Editing a minibinder against a Bacteroidota NUDIX domain-containing protein

Target sequence: MARNYEVSIEGKLLRIVDEAPRGAAIAGVPVIQLTTVQDLDNVLSELWPLPGIHGAVLFGPLAEKAWDHFRSRYAPVLAAGGAVTDERGRLLAIHRLGRWDLPKGKVDQGESLPAAAVREVREECGLQEVSIERPLCETWHTYTREGTDHLKRTEWFLMRAPGTQRLEAQTSENITRVEWMDGAGVEAMKQDTYPAILTVISAWEEAVHRSRT

Starting binder sequence: MTEEMQEVVAIFRETFQNGKGKNMKPLFKFYDILAKLAEAKDAEEVDKLLDEMLEFLKEYFKDHPKYDEVVKKVKKYFEEQKKLVEEEKKKQ

Backbone model:
Amino acid sequence: MARNYEVSIEGKLLRIVDEAPRGAAIAGVPVIQLTTVQDLDNVLSELWPLPGIHGAVLFGPLAEKAWDHFRSRYAPVLAAGGAVTDERGRLLAIHRLGRWDLPKGKVDQGESLPAAAVREVREECGLQEVSIERPLCETWHTYTREGTDHLKRTEWFLMRAPGTQRLEAQTSENITRVEWMDGAGVEAMKQDTYPAILTVISAWEEAVHRSRT
Amino acid sequence: MTEEMQEVVAIFRETFQNGKGKNMKPLFKFYDILAKLAEAKDAEEVDKLLDEMLEFLKEYFKDHPKYDEVVKKVKKYFEEQKKLVEEEKKKQ
Repeated sequence: MARNYEVSIEGKLLRIVDEAPRGAAIAGVPVIQLTTVQDLDNVLSELWPLPGIHGAVLFGPLAEKAWDHFRSRYAPVLAAGGAVTDERGRLLAIHRLGRWDLPKGKVDQGESLPAAAVREVREECGLQEVSIERPLCETWHTYTREGTDHLKRTEWFLMRAPGTQRLEAQTSENITRVEWMDGAGVEAMKQDTYPAILTVISAWEEAVHRSRT
Repeated sequence: MTEEMQEVVAIFRETFQNGKGKNMKPLFKFYDILAKLAEAKDAEEVDKLLDEMLEFLKEYFKDHPKYDEVVKKVKKYFEEQKKLVEEEKKKQ
């Protein structure tokens, strides 16, 4: 099975794959062959800071080893979250730190991924009734906190909730708004969100399309 | 990016990643110039970036057996991009 690793680093998307993608999948970013695992380090230190660079694709048989090397550079964090839809086909979104996001948070010790996803949706959005339909996708992104670089893996679940419940933003987590987004709202949030969240929205749209047919 | 420019990129990967004394900085600079070209707003900016690219090729690639081929393909690509930028300006 071909490997395809994706991670958002400083708002730019890095992909690490077995073989170079063709055509539109390149998306106008540098495509760089992995000839050593350390080529990844050069990309991150020398290519990534360049102002015109918005992402890159690294390819080759070393993809898995490069991904393992990449992960070893970071303190790991496991999180879970939800793409929550209501009976009207709307998506539950949060506004956090000045951008649109989806509800998610760290998995507690001893907690399962599904349980963490439900708990975070309830805590961040004030929902009382929410259920998991199925796993949706996973995303990876980096962040720096108190001088330490972290790599967060977020497991996303497709969830259902009645749209008539009272919503309450968890302000202690810097969430200023919680809203049900219709189609126009989802298109608007795509203009002001993170690359990792765009990946989740795409997976959600595909899942909702399949349900309606 | 055109198929011809993808061939140029492949030549650069082989030259700068697989050569003795491997140094990826020239490949990264090549990509930086191409990224700036994609954002160029007028023909003058395209011409300046072409000059920068030709100077880069002379500095890092002039002794390569495919130097003349690469220069020709790069010039063609920049001229095509210049025409696109000029066409977009006419619509304004």

The site on this NUDIX protein combines a strand carrying Val31, Ile32 and Gln33, a helix bearing Asp39, Asn42, Val43, Glu46 and Leu47, and a loop around Leu50. The 92-residue binder meets it mainly through its first two helices. All binding effects here are estimated from computed structures, and neither has been checked by experiment. Each round edits the parent sequence, the best binder so far.

Round 1. The binder's Gln6 grazes target Ile26, while Phe28 rests against target Ile32, Asn42, Val43, Glu46 and Leu47. After Gln6Val and Phe28His, is this a worse binder than the parent sequence?

Prediction: Yes, it binds far worse, and no reliable pose emerges. Polar histidine may suit this largely greasy patch poorly, though either edit could be responsible.

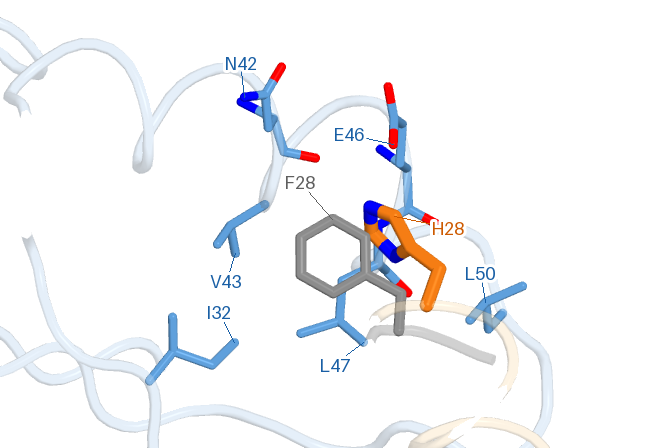
Phe28His on the parent's pose near target Ile32, Val43 and Leu47, with the old side chain gray, the new orange and target residues blue. Here and below, any dashes link polar atoms that lie close in one sampled model; the text follows the consensus of the predictions, so the two can differ.

Round 2. Beside the patch under binder Phe28, Asp32 touches target Leu50. Do Phe28Ile and Asp32His strengthen the binder's hold?

Prediction: Yes, binding strengthens, and both edits enter the parent sequence. Ile28 meets target Glu46 and Leu47, while His32 keeps Leu50 and hydrogen-bonds to the Pro51 backbone. Binder Met24 gains target Ile32, although Lys22 loses its links to Thr35 and Asp39. A compact hydrophobic residue at 28, or removing an acid beside Leu50, may explain the gain.

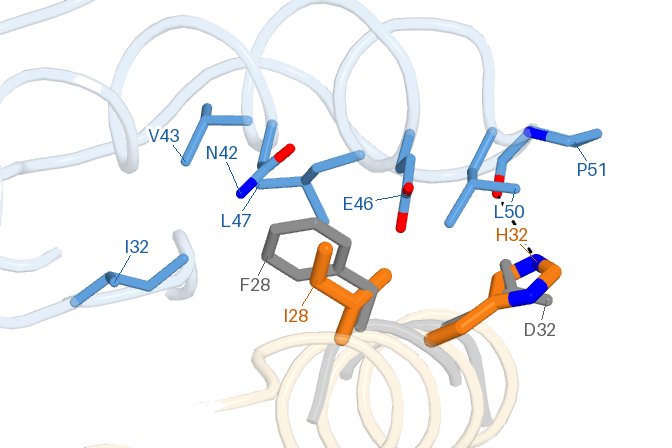
Phe28Ile and Asp32His near target Glu46, Leu47, Leu50 and Pro51.

Round 3. Binder Arg13 hydrogen-bonds to the target's Val31 backbone and touches Phe59, and Glu39 hydrogen-bonds to target His54. Suppose Arg13Val and Glu39Ile are present. Is this a poorer binder?

Prediction: Yes, a far poorer one. The binder shifts, with Val13 only brushing target Val31, Ile39 meeting Pro51 and Met1 reaching Ala27. Valine may be too short to span the gap to the strand.

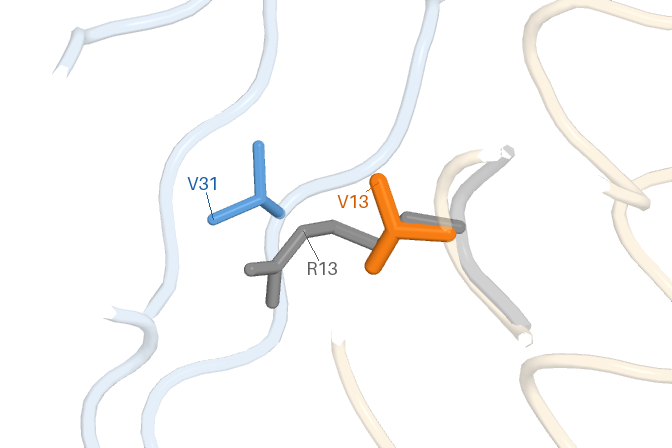
Arg13Val near target Val31, with the parent overlaid on the new pose.

Round 4. Like Arg13, binder Tyr31 hydrogen-bonds to the target's Val31 backbone, and it lies against Pro30 and Val31. Do Arg13Gln and Tyr31Phe give better affinity?

Prediction: No, poorer affinity. Gln13 keeps its backbone bond but loses target Phe59. Phe31 touches target Pro30 and Ile32 but has no hydroxyl to bond with the strand. Either loss could matter.

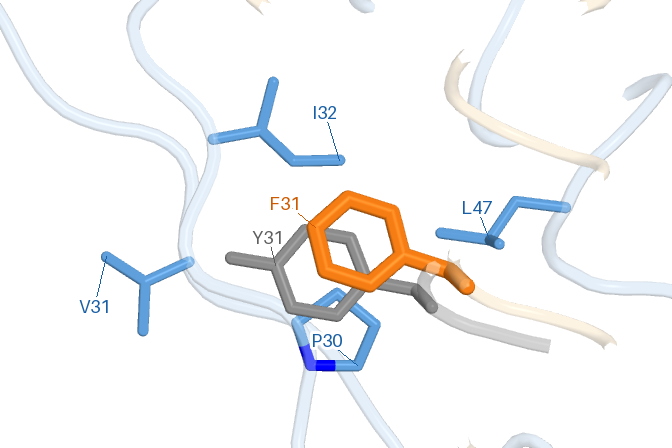
Tyr31Phe near target Pro30, Val31 and Ile32.

Round 5. Binder Arg13 contacts target Val31 and Phe59, and His32 contacts Leu50 and Pro51. Is the binder worse after Arg13Tyr and His32Ser?

Prediction: Yes, it binds worse. Tyr13 bonds to the target's Val31 backbone, while Ser32 skims Leu47 and Leu50. The pose moves and binder Tyr31 loses its strand hydrogen bond, perhaps displaced by the new ring.

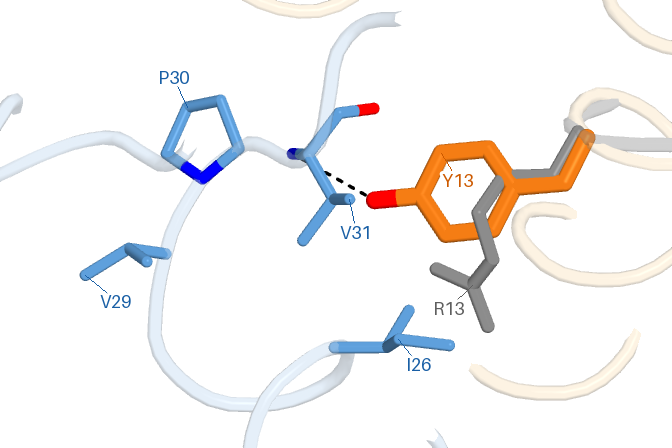
Arg13Tyr near target Pro30 and Val31, with the parent overlaid on the new pose.

Round 6. Binder His32 and Glu39 hydrogen-bond to target Pro51 and His54, respectively. Do His32Arg and Glu39Ser strengthen binding?

Prediction: No, it stays roughly where it was, and the parent sequence stands. Arg32 lies against target Leu47 and Leu50, Ser39 has no lasting contact, and in the shifted pose binder Arg13 loses its backbone bond. These hydrogen bonds seem dispensable, or new packing offsets their loss.

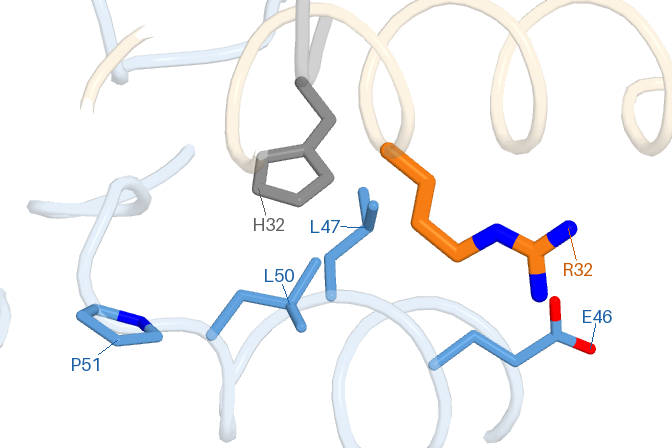
His32Arg near target Leu47, Leu50 and Pro51.

Round 7. Binder Gln17 touches target Gln33 and bonds to its backbone, while Lys25 rests on target Glu46. Suppose Gln17Phe and Lys25Asp are present. Does this become a poorer binder?

Prediction: Yes, a much poorer one, with no dependable pose. Phenylalanine cannot make glutamine's hydrogen bond, and aspartate may repel Glu46.

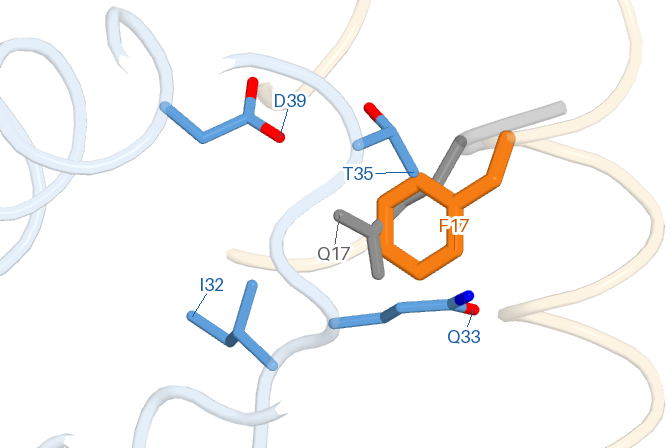
Gln17Phe on the parent's pose near target Gln33 and Asp39.

Round 8. Tyr60, in the binder's third helix, has no regular target contact. Does Tyr60Asn improve affinity?

Prediction: No, affinity is about equal, and the edit is dropped. Asn60 also stays clear of the target, which probably explains the result.

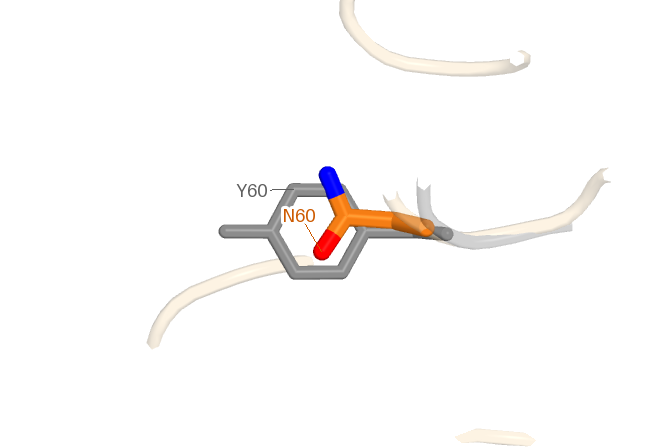
Tyr60Asn, with no target residue nearby.

Round 9. Binder Met24 nestles against target Ile32, Asp39 and Asn42. Is the binder worse after Met24Glu?

Prediction: Yes, it binds far worse and finds no convincing pose. This lone edit shows that position 24 is sensitive. Glutamate probably sacrifices hydrophobic contact with Ile32 while putting negative charge beside Asp39.

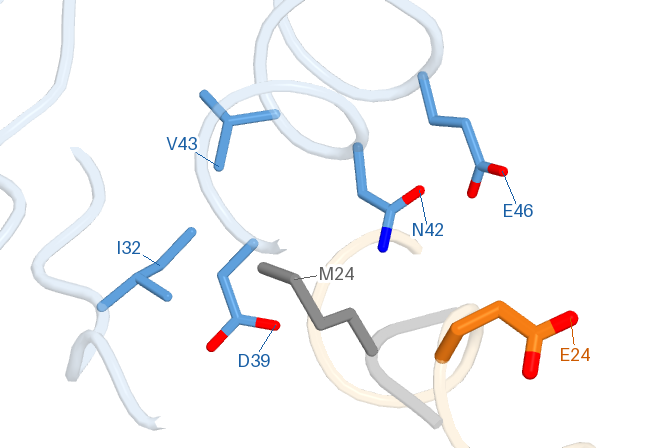
Met24Glu on the parent's pose near target Ile32, Asp39 and Asn42.

Round 10. Binder Gln17 and His32 bond to the target backbone at Gln33 and Pro51. Do Gln17Phe and His32Asn tighten the hold?

Prediction: No, binding gets far weaker, and the placement is uncertain. Gln17Phe also features in round 7, suggesting that a bulky ring fits badly here, although neither round isolates it.

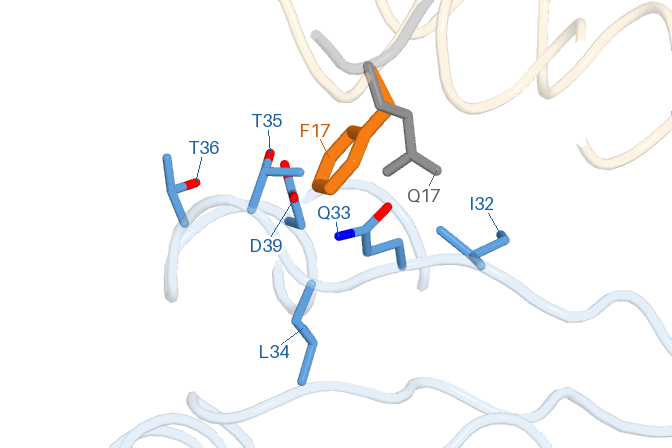
Gln17Phe on the parent's pose near target Gln33, Thr35 and Asp39.

Round 11. Neither Phe12, in the binder's first helix, nor Ala43, in its third, consistently touches the target. Suppose Phe12Ile and Ala43Gly are present. Is this a poorer binder?

Prediction: No, a better one, and both edits are carried forward. Neither new residue makes a steady contact, while binder Arg13 trades its hydrogen bond for packing against target Val31. The contacts do not explain the improvement.

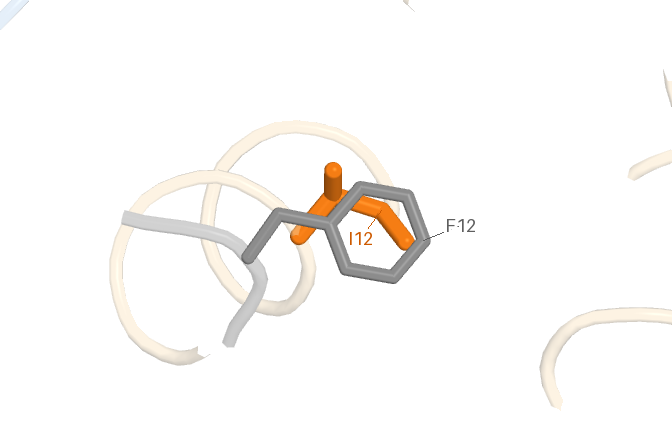
Phe12Ile, with no target residue nearby.

Round 12. Binder His32 still touches target Leu50 and bonds to the Pro51 backbone. Does His32Ser alone give better affinity than the parent sequence has?

Prediction: Yes, better affinity, so Ser32 is kept. It only brushes target Leu47 and Leu50, but the binder resettles. Its Gln17 meets target Phe59, and its Met24 and Lys22 backbone engage Thr35, while the hydrogen bonds to target Gln33 and His54 disappear. A small side chain may let the helix seat better. This casts suspicion on Arg13Tyr in round 5, though the parent differs there.

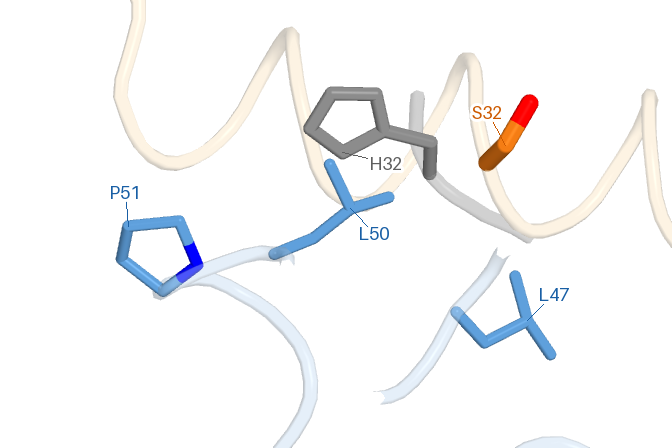
His32Ser near target Leu47, Leu50 and Pro51.

Round 13. Binder Met24 now touches target Ile32, Thr35 and Asp39, and Ala35 fits against Leu50, Gly52 and Ile53. Is the binder worse after Met24Phe and Ala35Leu?

Prediction: Yes, it binds far worse. In an altered pose, Phe24 gains target Asn42 and Val43 but loses Thr35, as does binder Lys22, and Leu35 loses target Gly52. Extra bulk at either position may unseat the helix, despite a new salt bridge from binder Lys25 to Glu46.

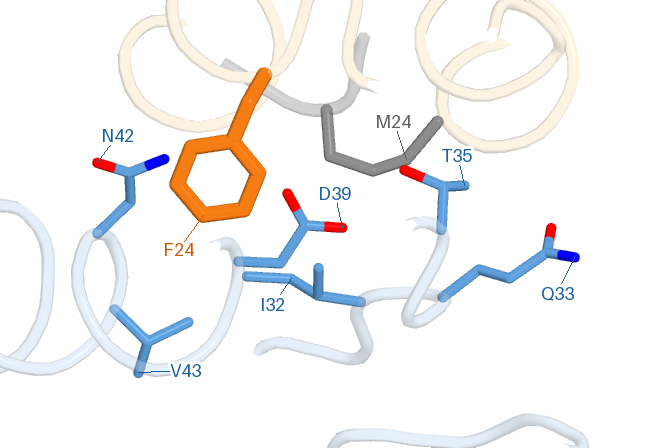
Met24Phe near target Ile32, Thr35, Asp39 and Val43.

Round 14. Binder Tyr31 contacts target Pro30, Val31, Ile32 and Leu47 and retains its backbone bond, while Glu39 lies against Pro51 and Gly52. Do Tyr31Val and Glu39Tyr strengthen binding?

Prediction: No, it gets much weaker, with no trustworthy pose. Valine lacks tyrosine's reach and hydroxyl, a likely cause, though Tyr39 could also crowd the target loop.

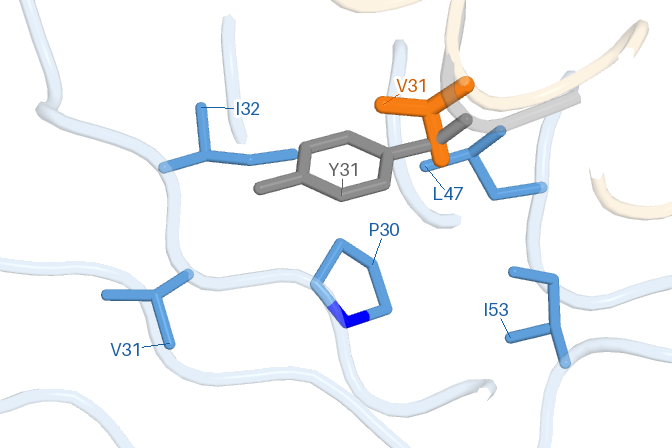
Tyr31Val near target Pro30, Val31, Ile32 and Leu47.

Round 15. Binder Arg13 leans on target Val31, and Glu39 on Pro51 and Gly52. Suppose Arg13Met and Glu39Val are present. Is the result a poorer binder?

Prediction: Yes, a poorer one. Met13 keeps target Val31 and Val39 keeps only Pro51, while binder Lys22 and Ile28 lose Thr35 and Val43, respectively. Long, charged side chains may suit these positions better, but the two effects cannot be separated.

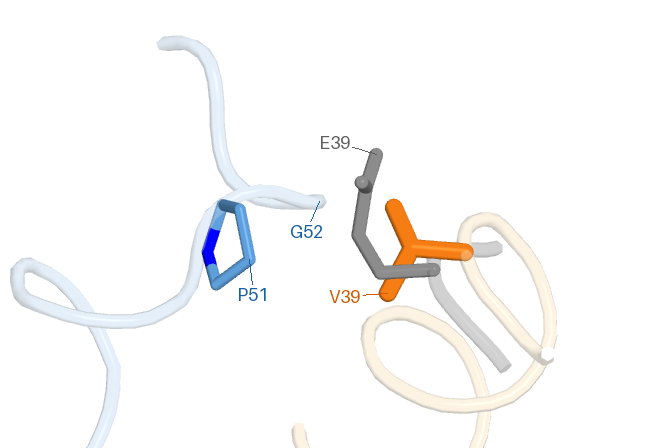
Glu39Val near target Pro51 and Gly52.

Round 16. Binder Tyr31 bonds to the target's Val31 backbone, and Ser32 lightly touches Leu47 and Leu50. Do Tyr31Phe and Ser32Arg give better affinity?

Prediction: No, far poorer affinity, without a well-defined pose. The missing hydroxyl is a plausible cause, as in round 4. Arginine, tolerated in round 6, may also be too large for the resettled helix.

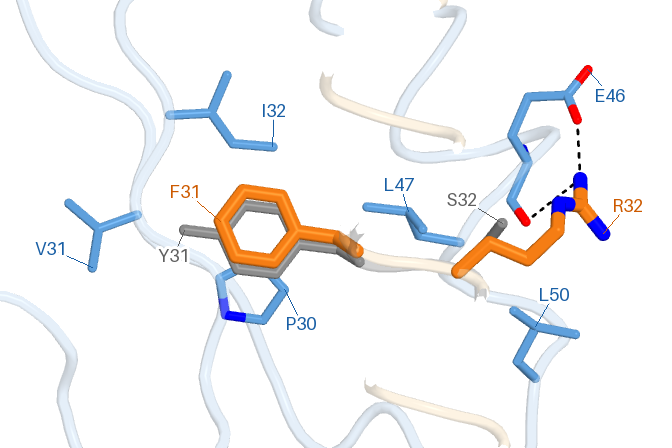
Tyr31Phe and Ser32Arg near target Val31, Leu47 and Leu50.

Round 17. Phe56, in the binder's third helix, makes no sustained target contact. Is the binder worse after Phe56Leu?

Prediction: No, it binds about the same, and the parent sequence stays. Leu56 likewise lies off the interface, where this change appears tolerated.

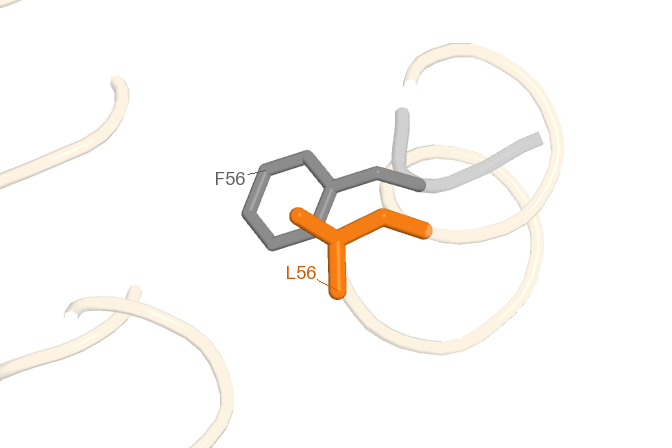
Phe56Leu, with no target residue nearby.

The best design carries Phe12Ile, Phe28Ile, Asp32Ser and Ala43Gly. It has a confidently modelled interface and is predicted to bind far better than the starting binder.

Final sequence: MTEEMQEVVAIIRETFQNGKGKNMKPLIKFYSILAKLAEAKDGEEVDKLLDEMLEFLKEYFKDHPKYDEVVKKVKKYFEEQKKLVEEEKKKQ

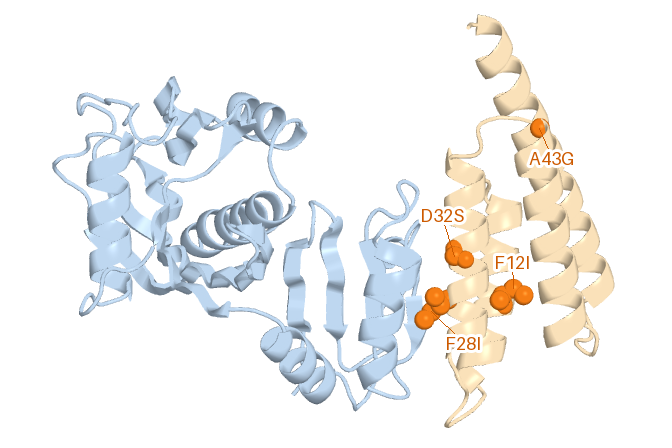
The final complex, with the target pale blue, the binder pale orange and side chains that differ from the start as orange spheres.

The predictions favor a binder whose second helix lays moderately sized hydrophobic side chains along the target: Met24 at Ile32 and Thr35, Leu27 at Ile32, and Ile28 at Val43 and Leu47. Binder Tyr31 adds a ring for packing and a hydroxyl for the target's Val31 backbone. Near target Leu50 they favor small residues, Ser32 and, less certainly, Ala35. They also favor keeping binder Arg13 and Gln17 by the target strands and Glu39 by the Pro51 loop, although this evidence, like that for positions 28 and 31, comes from paired edits.

The clearest thing to avoid is an acid at binder position 24. Paired edits also caution against an acid at 25, phenylalanine at 17, histidine at 28, added bulk at 24 and 35, and removing the Tyr31 hydroxyl. Several other hydrogen bonds disappear as predicted binding improves, so overall fit seems to count for more than preserving every polar contact.